The target is an ethanolamine utilization protein from Desulfoluna, possibly just one domain of it: MDVEALVKAIAAEVLKQVGEESEAPRVFIIGEKTCPKCRAAEKQLGKGHTFLYPDEDPGPGETLRRIVPYLSIRHMADMAAGRADGPLMEKVLAALLAGQPVEVVEYEYKRYADTAPEGLMRLFEGQEAALASFGLSPMDTTKRDTIRIRKPLVTEADVAGAGEQGATELRLPADAQVTPLAVESARDLGITLTRG

The starting binder is a nanobody: QVQLQQSGGGLVQAGGSLRLSCAASGRTSSIYAMGWFRQAPGKEREFVGGILRGLTTATYADSVRGRFTISRDDAKATVYLQMNSLKPEDTAVYYCATLSVYIISGRPSEYEIWGQGTQVTVSS

Predicted complex (target, then binder):
């Protein structure tokens, strides 16, 4: 058996397994792909995600999060009454009926906090609370993104790739070796390395 | 050269909360990671969570994620474990431990210095 051929085969298998183990989180953006609010939501979540839109084939795999980039006053009022106006809000309502949480990045009504009458703001706040009870609530910016790696050796490139995917934690096998440069990279990027 | 002094703990009913403290003294500049472990009677020490020096985010075992919070006060060289929504299965002696490397480990055998332990008892 040719040792060089064996080493290449092992390297190829390791690279294949890395790809299979490091899939980007899938985020369903309930909005039109060309909309500036959708682009802003993508930027806020980071490039380390697979963003899916309503008119695209979702492919296999579970969707990690469902995001409404912008909820207008009109749509908020309709949804609080259990109505969905238009195909985007129909997808929101369908998700809620299936018991799937949906997160809102921006509520239009909050832009008027300094000018709108108190009674009107209380109405909007009541509608938001009703929506939260349905599972449609503000985006949770404190949620950690964890990526797991099943490699025997963890390098700076692995850490950098995790950072590009928006991870704040990288979980490793208990017996994984971590290079000194990977440790330094994780520290610089604010990524927690956890072994075991 | 490094000593860990734990405080907090006690008896609480299910659903209750407790806060544990772990204060380091001595040559604390060598401490890069602090971990929390627990040991129920007749069982091995089990990882609860840990935090790296200089970071505000921690990592947790799946069994406590969302209920326990680890925080750090670098000026006091102290790490805290806030335990909420406690369950009878959380009953254990809780230990803090330190590492001189910038990685959190779930393996007790990798930790160098250990606190004295604090009993937490959760009654139904």
């Amino acid at each position: 058996m040719d040792v060089e051929a064996l080493v290449k085969a092992i390297a190829a298998e390791v690279l294949k397994q890395v790809g299979e183990e490091s899939e980007a989180p899938r985020v369903f953006i309930i909005g039109e792909k060309t909309c500036p609010k959708c682009r802003a939501a993508e930027k806020q979540l980071g490039k380390g995600h697979t963003f899916l839109y309503p008119d695209e084939d979702p492919g296999p795999g579970e969707t990690l999060r469902r995001i409404v980039p912008y909820l207008s006053i009109r749509h908020m009022a309709d949804m609080a009454a259990g109505r969905a106006d238009g195909p985007l809000m129909e997808k929101v309502l369908a998700a809620l009926l299936a018991g799937q949480p949906v997160e809102v990045v921006e509520y239009e009504y909050k832009r008027y906090a300094d000018t709108a009458p108190e009674g009107l703001m209380r109405l909007f706040e009541g509608q938001e609370a009703a929506l939260a009870s349905f599972g449609l609530s503000p985006m949770d910016t404190t949620k950690r993104d964890t990526i797991r790696i099943r490699k025997p050796l963890v390098t700076e490139a692995d850490v950098a790739g995790a950072g590009e995917q928006g991870a704040t934690e990288l979980r490793l096998p208990a017996d994984a070796q971590v290079t000194p440069l990977a440790v330094e990279s994780a520290r610089d990027l604010g990524i927690t390395l956890t072994r075991g | 050269q490094v000593q860990l002094q734990q405080s907090g703990g006690g008896l609480v009913q299910a659903g209750g909360s407790l806060r544990l403290s772990c204060a380091a003294s001595g040559r604390t500049s060598s401490i890069y990671a602090m971990g929390w472990f627990r040991q129920a009677p007749g069982k091995e020490r089990e990882f609860v969570g840990g935090i790296l020096r200089g970071l505000t985010t921690a990592t947790y075992a799946d069994s406590v994620r969302g209920r326990f919070t680890i925080s750090r006060d670098d000026a006091k060289a102290t790490v805290y474990l806030q335990m909420n929504s406690l369950k009878p299965e959380d009953t254990a002696v809780y230990y803090c431990a330190t590492l001189s490397v910038y990685i959190i480990s779930g393996r007790p055998s990798e930790y160098e210095i250990w606190g004295q332990g604090t009993q937490v008892t959760v009654s139904s």

The site lies toward the target's C-terminus. It takes in strand residues E169, R171 and T192 to R195, helix residues V183, A186 and R187, and loop residues including D140, T142 to R144, A174, V178, G190, I191 and G196. Numbering runs sequentially along each chain, with no antibody scheme. No experiments stand behind the structures or binding outcomes here; all are predictions.

The starting design has no reliable docking position. Each variant is built on the best design so far and compared with it.

## G106F

When it comes to G106F, in the binder's CDR3, predicted binding gets worse. Phenylalanine replaces a flexible glycine with a bulky ring, but neither version docks convincingly, so contacts cannot explain the drop.

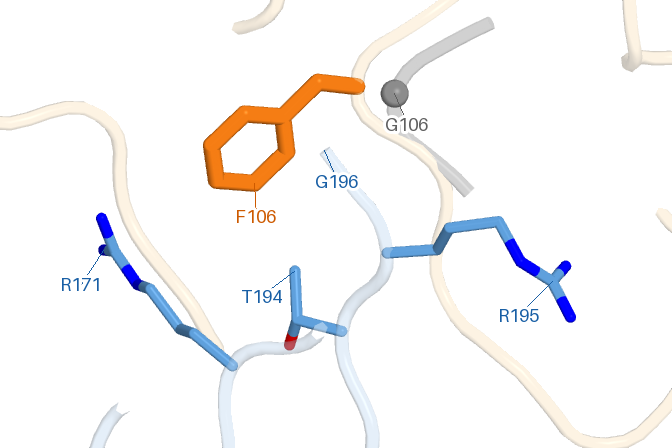
G106F near target R171, T194, R195 and G196, with the old side chain gray, the new one orange and target residues blue. Here and below, any dashes link polar atoms that lie close in one sampled model; the text follows the consensus of the predictions, so the two can differ.

## L52F and I103Y

With L52F in CDR2 and I103Y in CDR3, the modelled complex seems more loosely bound. Both mutations trade a branched aliphatic side chain for an aromatic one. Placement remains uncertain, and neither can be singled out.

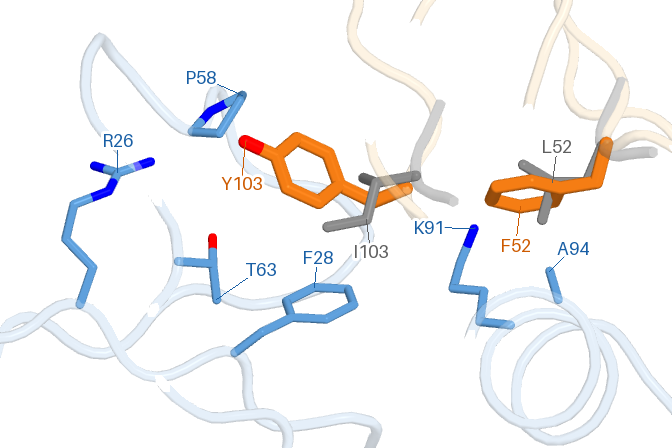
L52F and I103Y near target R26, F28, P58, T63, K91 and A94, with the old binder laid onto the new pose.

## T57W and I104T

In the variant combining T57W in CDR2 and I104T in CDR3, the predicted interaction is weakened. One position gains a large ring and the other becomes smaller and more polar, but there is still no dependable interface to interpret.

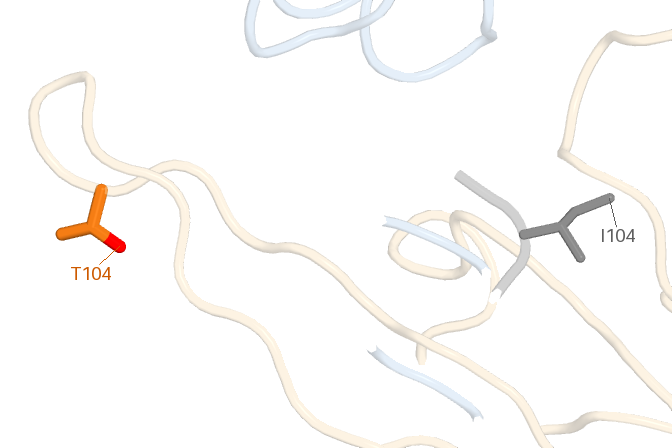
I104T, with the old binder laid onto the new pose and no target residue close enough to draw.

## Y102I and I104T

For Y102I with I104T, both in CDR3, the computed verdict is a loss. The loop gives up an aromatic ring and some hydrophobic surface without settling on the target. The starting design remains the best so far.

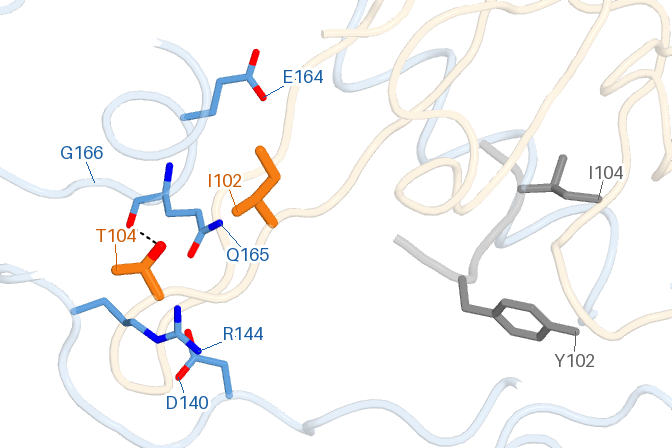
Y102I and I104T near target D140, R144, E164, Q165 and G166, with the old binder laid onto the new pose.

## Y102W and G106I

According to the structural model, Y102W with G106I greatly increases binding. The binder now has a defined pose. Its W102 lies against target helix residues V183, A186 and R187 and strand residue L193, while its I106 forms a backbone-to-backbone hydrogen bond with target R195 and rests on G196.

The broad indole plausibly suits this largely nonpolar patch, and isoleucine may favor an extended backbone that can pair with the strand. The mutations arrive together, so they share the credit, and both carry forward.

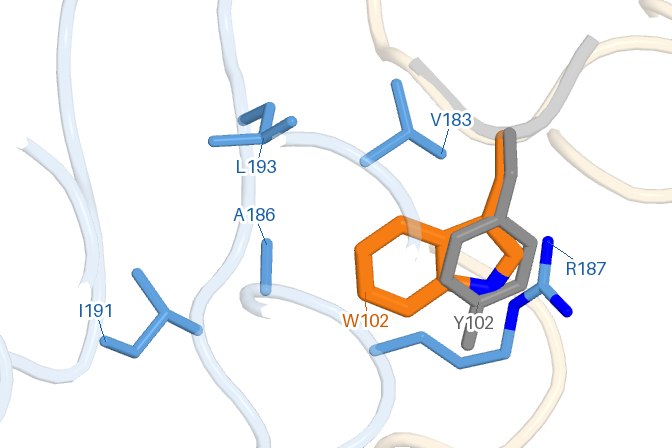
Y102W beside target V183, A186, R187, I191 and L193.

## W102I and S105T

Between the best design so far and the variant with W102I and S105T in CDR3, the former is predicted to bind far better. The variant loses its defined pose. Binder S105 only grazes target R195, whereas W102 spans helix and strand, so the smaller isoleucine is the likelier cause, though it is not tested alone.

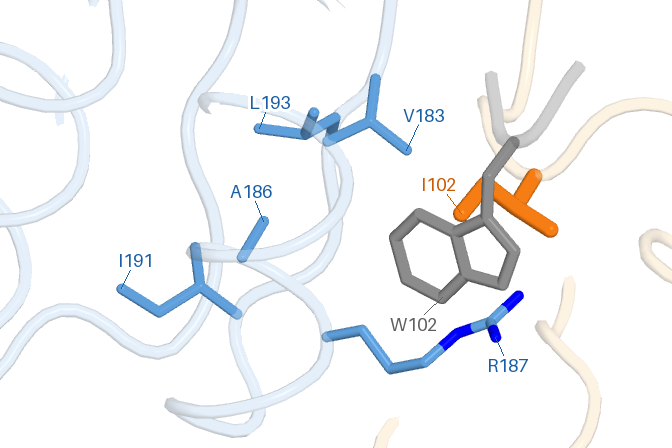
W102I beside target V183, A186, R187, I191 and L193.

## L52F

As for L52F on its own, predicted binding gets much worse. The binder's L52 sits against target T192, and with phenylalanine there the model no longer places the binder reliably. The rigid ring may be too large for this spot against the strand.

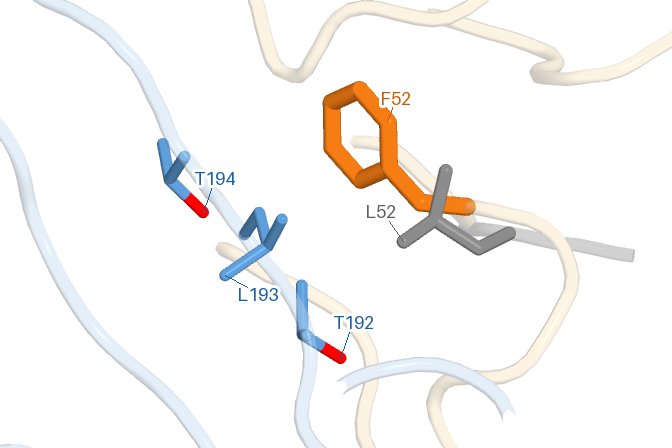
L52F near target T192, L193 and T194, with the variant laid onto the earlier design's pose.

## Y32Q

With Y32Q in CDR1, the modelled complex seems more tightly bound. Tyrosine makes no consistent target contact, while glutamine hydrogen-bonds to target R187, its flexible amide being a natural acceptor for arginine. Binder framework residue R65 also gains a hydrogen bond to the backbone of target T142. Either may contribute, and Y32Q carries forward.

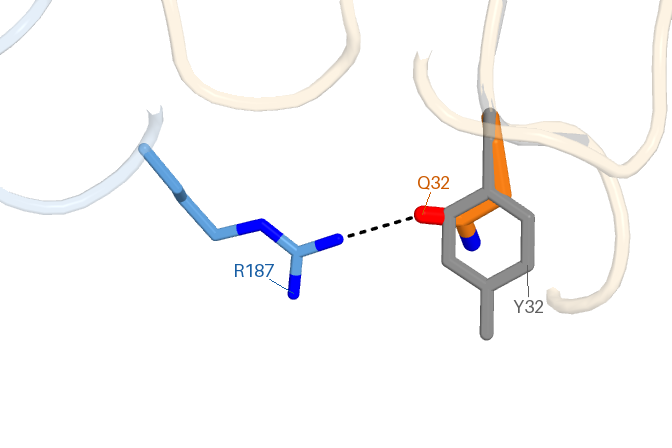
Y32Q beside target R187, with the old binder laid onto the new pose.

## I104M

In the I104M variant, the predicted interaction is roughly preserved. Like isoleucine, methionine leans on target T194 and keeps backbone hydrogen bonds with L193 and R195. This main-chain pairing probably explains the tolerance.

Elsewhere, binder I103 gains contact with target V183, but the Q32 and R65 hydrogen bonds disappear, as does W102's contact with target L193. The design keeps I104.

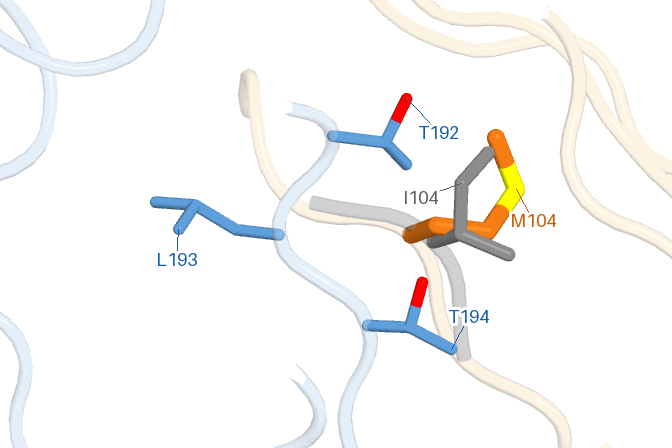
I104M beside target T192, L193 and T194.

## W102R

For W102R, the computed verdict is a large loss. Arginine keeps contact with target R187 but gives up V183, A186 and L193, and it sets a positive charge beside another. Lost nonpolar packing and repulsion probably both hurt.

Binder I104 picks up target T192, but Q32 loses its bond to R187, and CDR2 residues L55 and T59 come away from target G190 and T192.

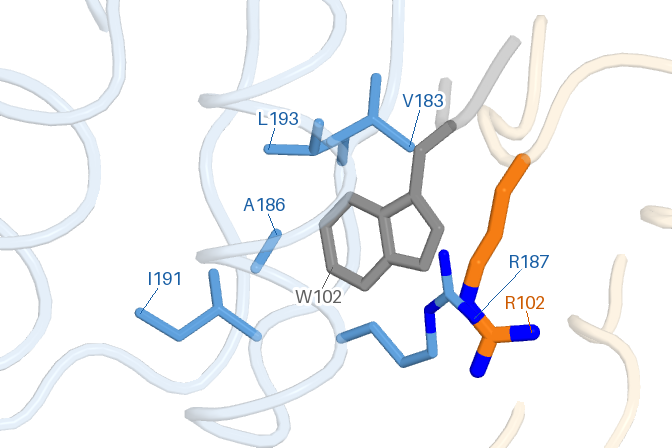
W102R beside target V183, A186, R187, I191 and L193.

## L55H

According to the model, L55H in CDR2 sharply decreases binding. Leucine rests on target G190, and histidine touches both G190 and I191, so the contacts do not account for the drop. A polar ring may simply suit this loop less well.

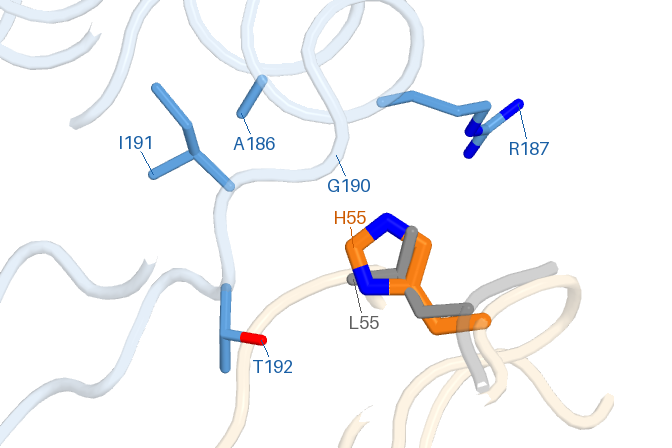
L55H near target A186, R187, G190, I191 and T192.

## L55Y

Of the best design so far and the L55Y variant, the former is predicted to be much the better binder. Tyrosine retains contact with target G190, reaches T192 and hydrogen-bonds to the backbone of G190 and I191. However, binder T59 loses target T192, and W102 loses L193. Together with the histidine result, this suggests that polar rings fit poorly here, even when they add local contacts.

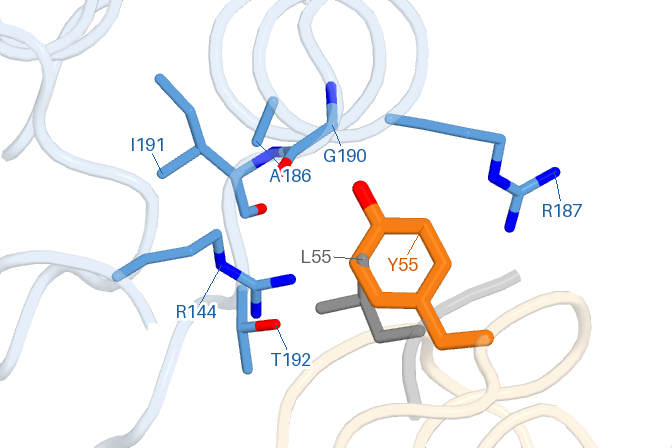
L55Y near target R144, A186, R187, G190, I191 and T192.

## R107F

Turning to R107F in CDR3, predicted binding gets better. Arginine only brushes target A174, whereas phenylalanine lies against A174 and G196. These small residues plausibly offer a shallow surface that a flat ring covers well. Although binder R65 loses its hydrogen bond to target T142, R107F carries forward.

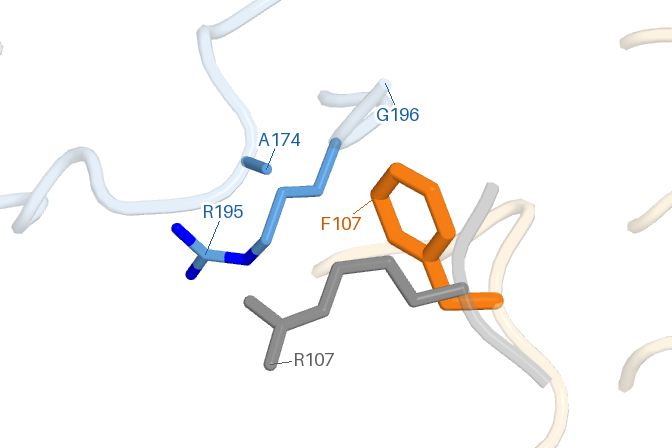
R107F beside target A174, R195 and G196.

## A58E and F107Q

With A58E in CDR2 and F107Q in CDR3, the modelled complex seems far more loosely bound. Binder A58 lightly touches target R144, but glutamate forms no lasting contact despite its opposite charge. Glutamine gives up the ring's packing on target A174 and G196. That looks the greater sacrifice, but the two effects are not separated.

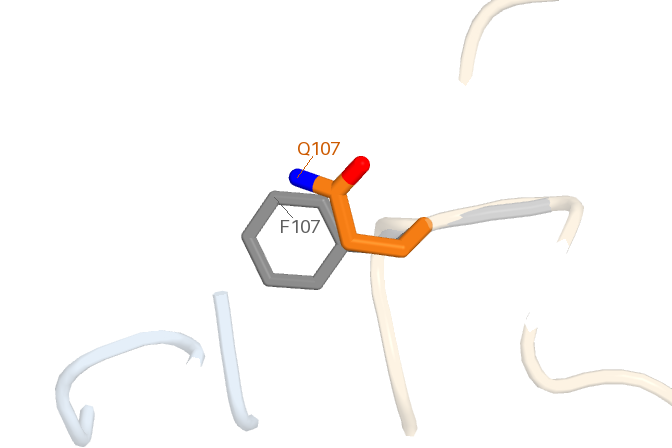
F107Q, with the old binder laid onto the new pose and no target residue close enough to draw.

## F107K

In the F107K variant, the predicted interaction is weakened. Lysine loses target G196 and, like the original arginine, only skims A174. This supports the inference that the spot prefers a hydrophobic ring to a long, charged chain.

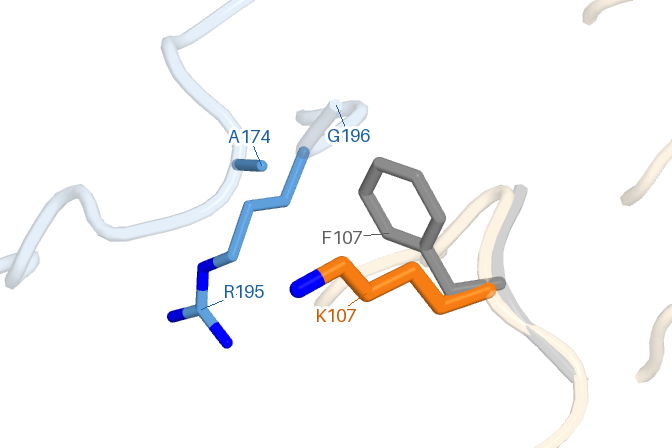
F107K beside target A174, R195 and G196.

## W102R and I103P

For W102R with I103P in CDR3, the computed verdict is a heavy loss. No trustworthy pose remains, so W102's packing is gone along with I103's against target V178 and L193. W102R is already damaging alone; proline may additionally distort the backbone next to the strand pairing.

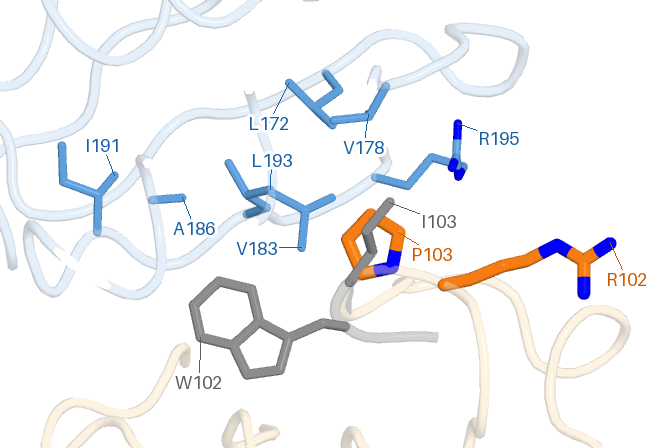
W102R and I103P near target L172, V178, V183, A186, I191, L193 and R195, with the variant laid onto the earlier design's pose.

## The final design

The best design overall carries Y32Q, Y102W, G106I and R107F. It is predicted to bind far better than the start, with a confidently modelled interface: QVQLQQSGGGLVQAGGSLRLSCAASGRTSSIQAMGWFRQAPGKEREFVGGILRGLTTATYADSVRGRFTISRDDAKATVYLQMNSLKPEDTAVYYCATLSVWIISIFPSEYEIWGQGTQVTVSS

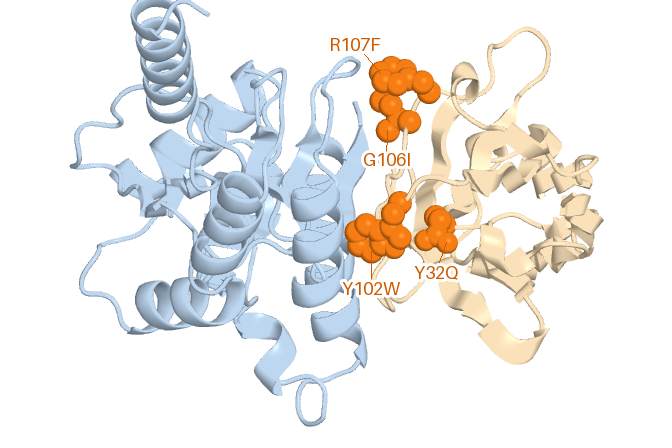
The whole final complex, with the target pale blue, the binder pale orange and side chains that differ from the start as orange spheres.

## What this target wants

The predictions favor a CDR3 that pairs with the target's last strand, with the backbones of binder I104 and I106 bonding to target L193 and R195. Hydrophobic side chains surround this pairing: tryptophan at 102 against V183, A186, R187 and L193, isoleucine at 103 against V178 and L193, and phenylalanine at 107 over A174 and G196. Position 104 accepts isoleucine or methionine. In CDR2, leucines at 52 and 55 are favored against target T192 and G190.

Polar contacts complete the interface. Binder T59 hydrogen-bonds to target E169, E110 forms a salt bridge with R195, and framework residues R65 and G66 meet the loop around T142, though none of these positions is varied. Glutamine is favored over tyrosine at 32, although its bond to R187 is not among the final model's steady contacts.

The predictions disfavor positive charge at 102 or 107, phenylalanine at 52 and polar rings at 55. Shrinking 102 and placing proline at 103 also look risky, though both appear only alongside other mutations.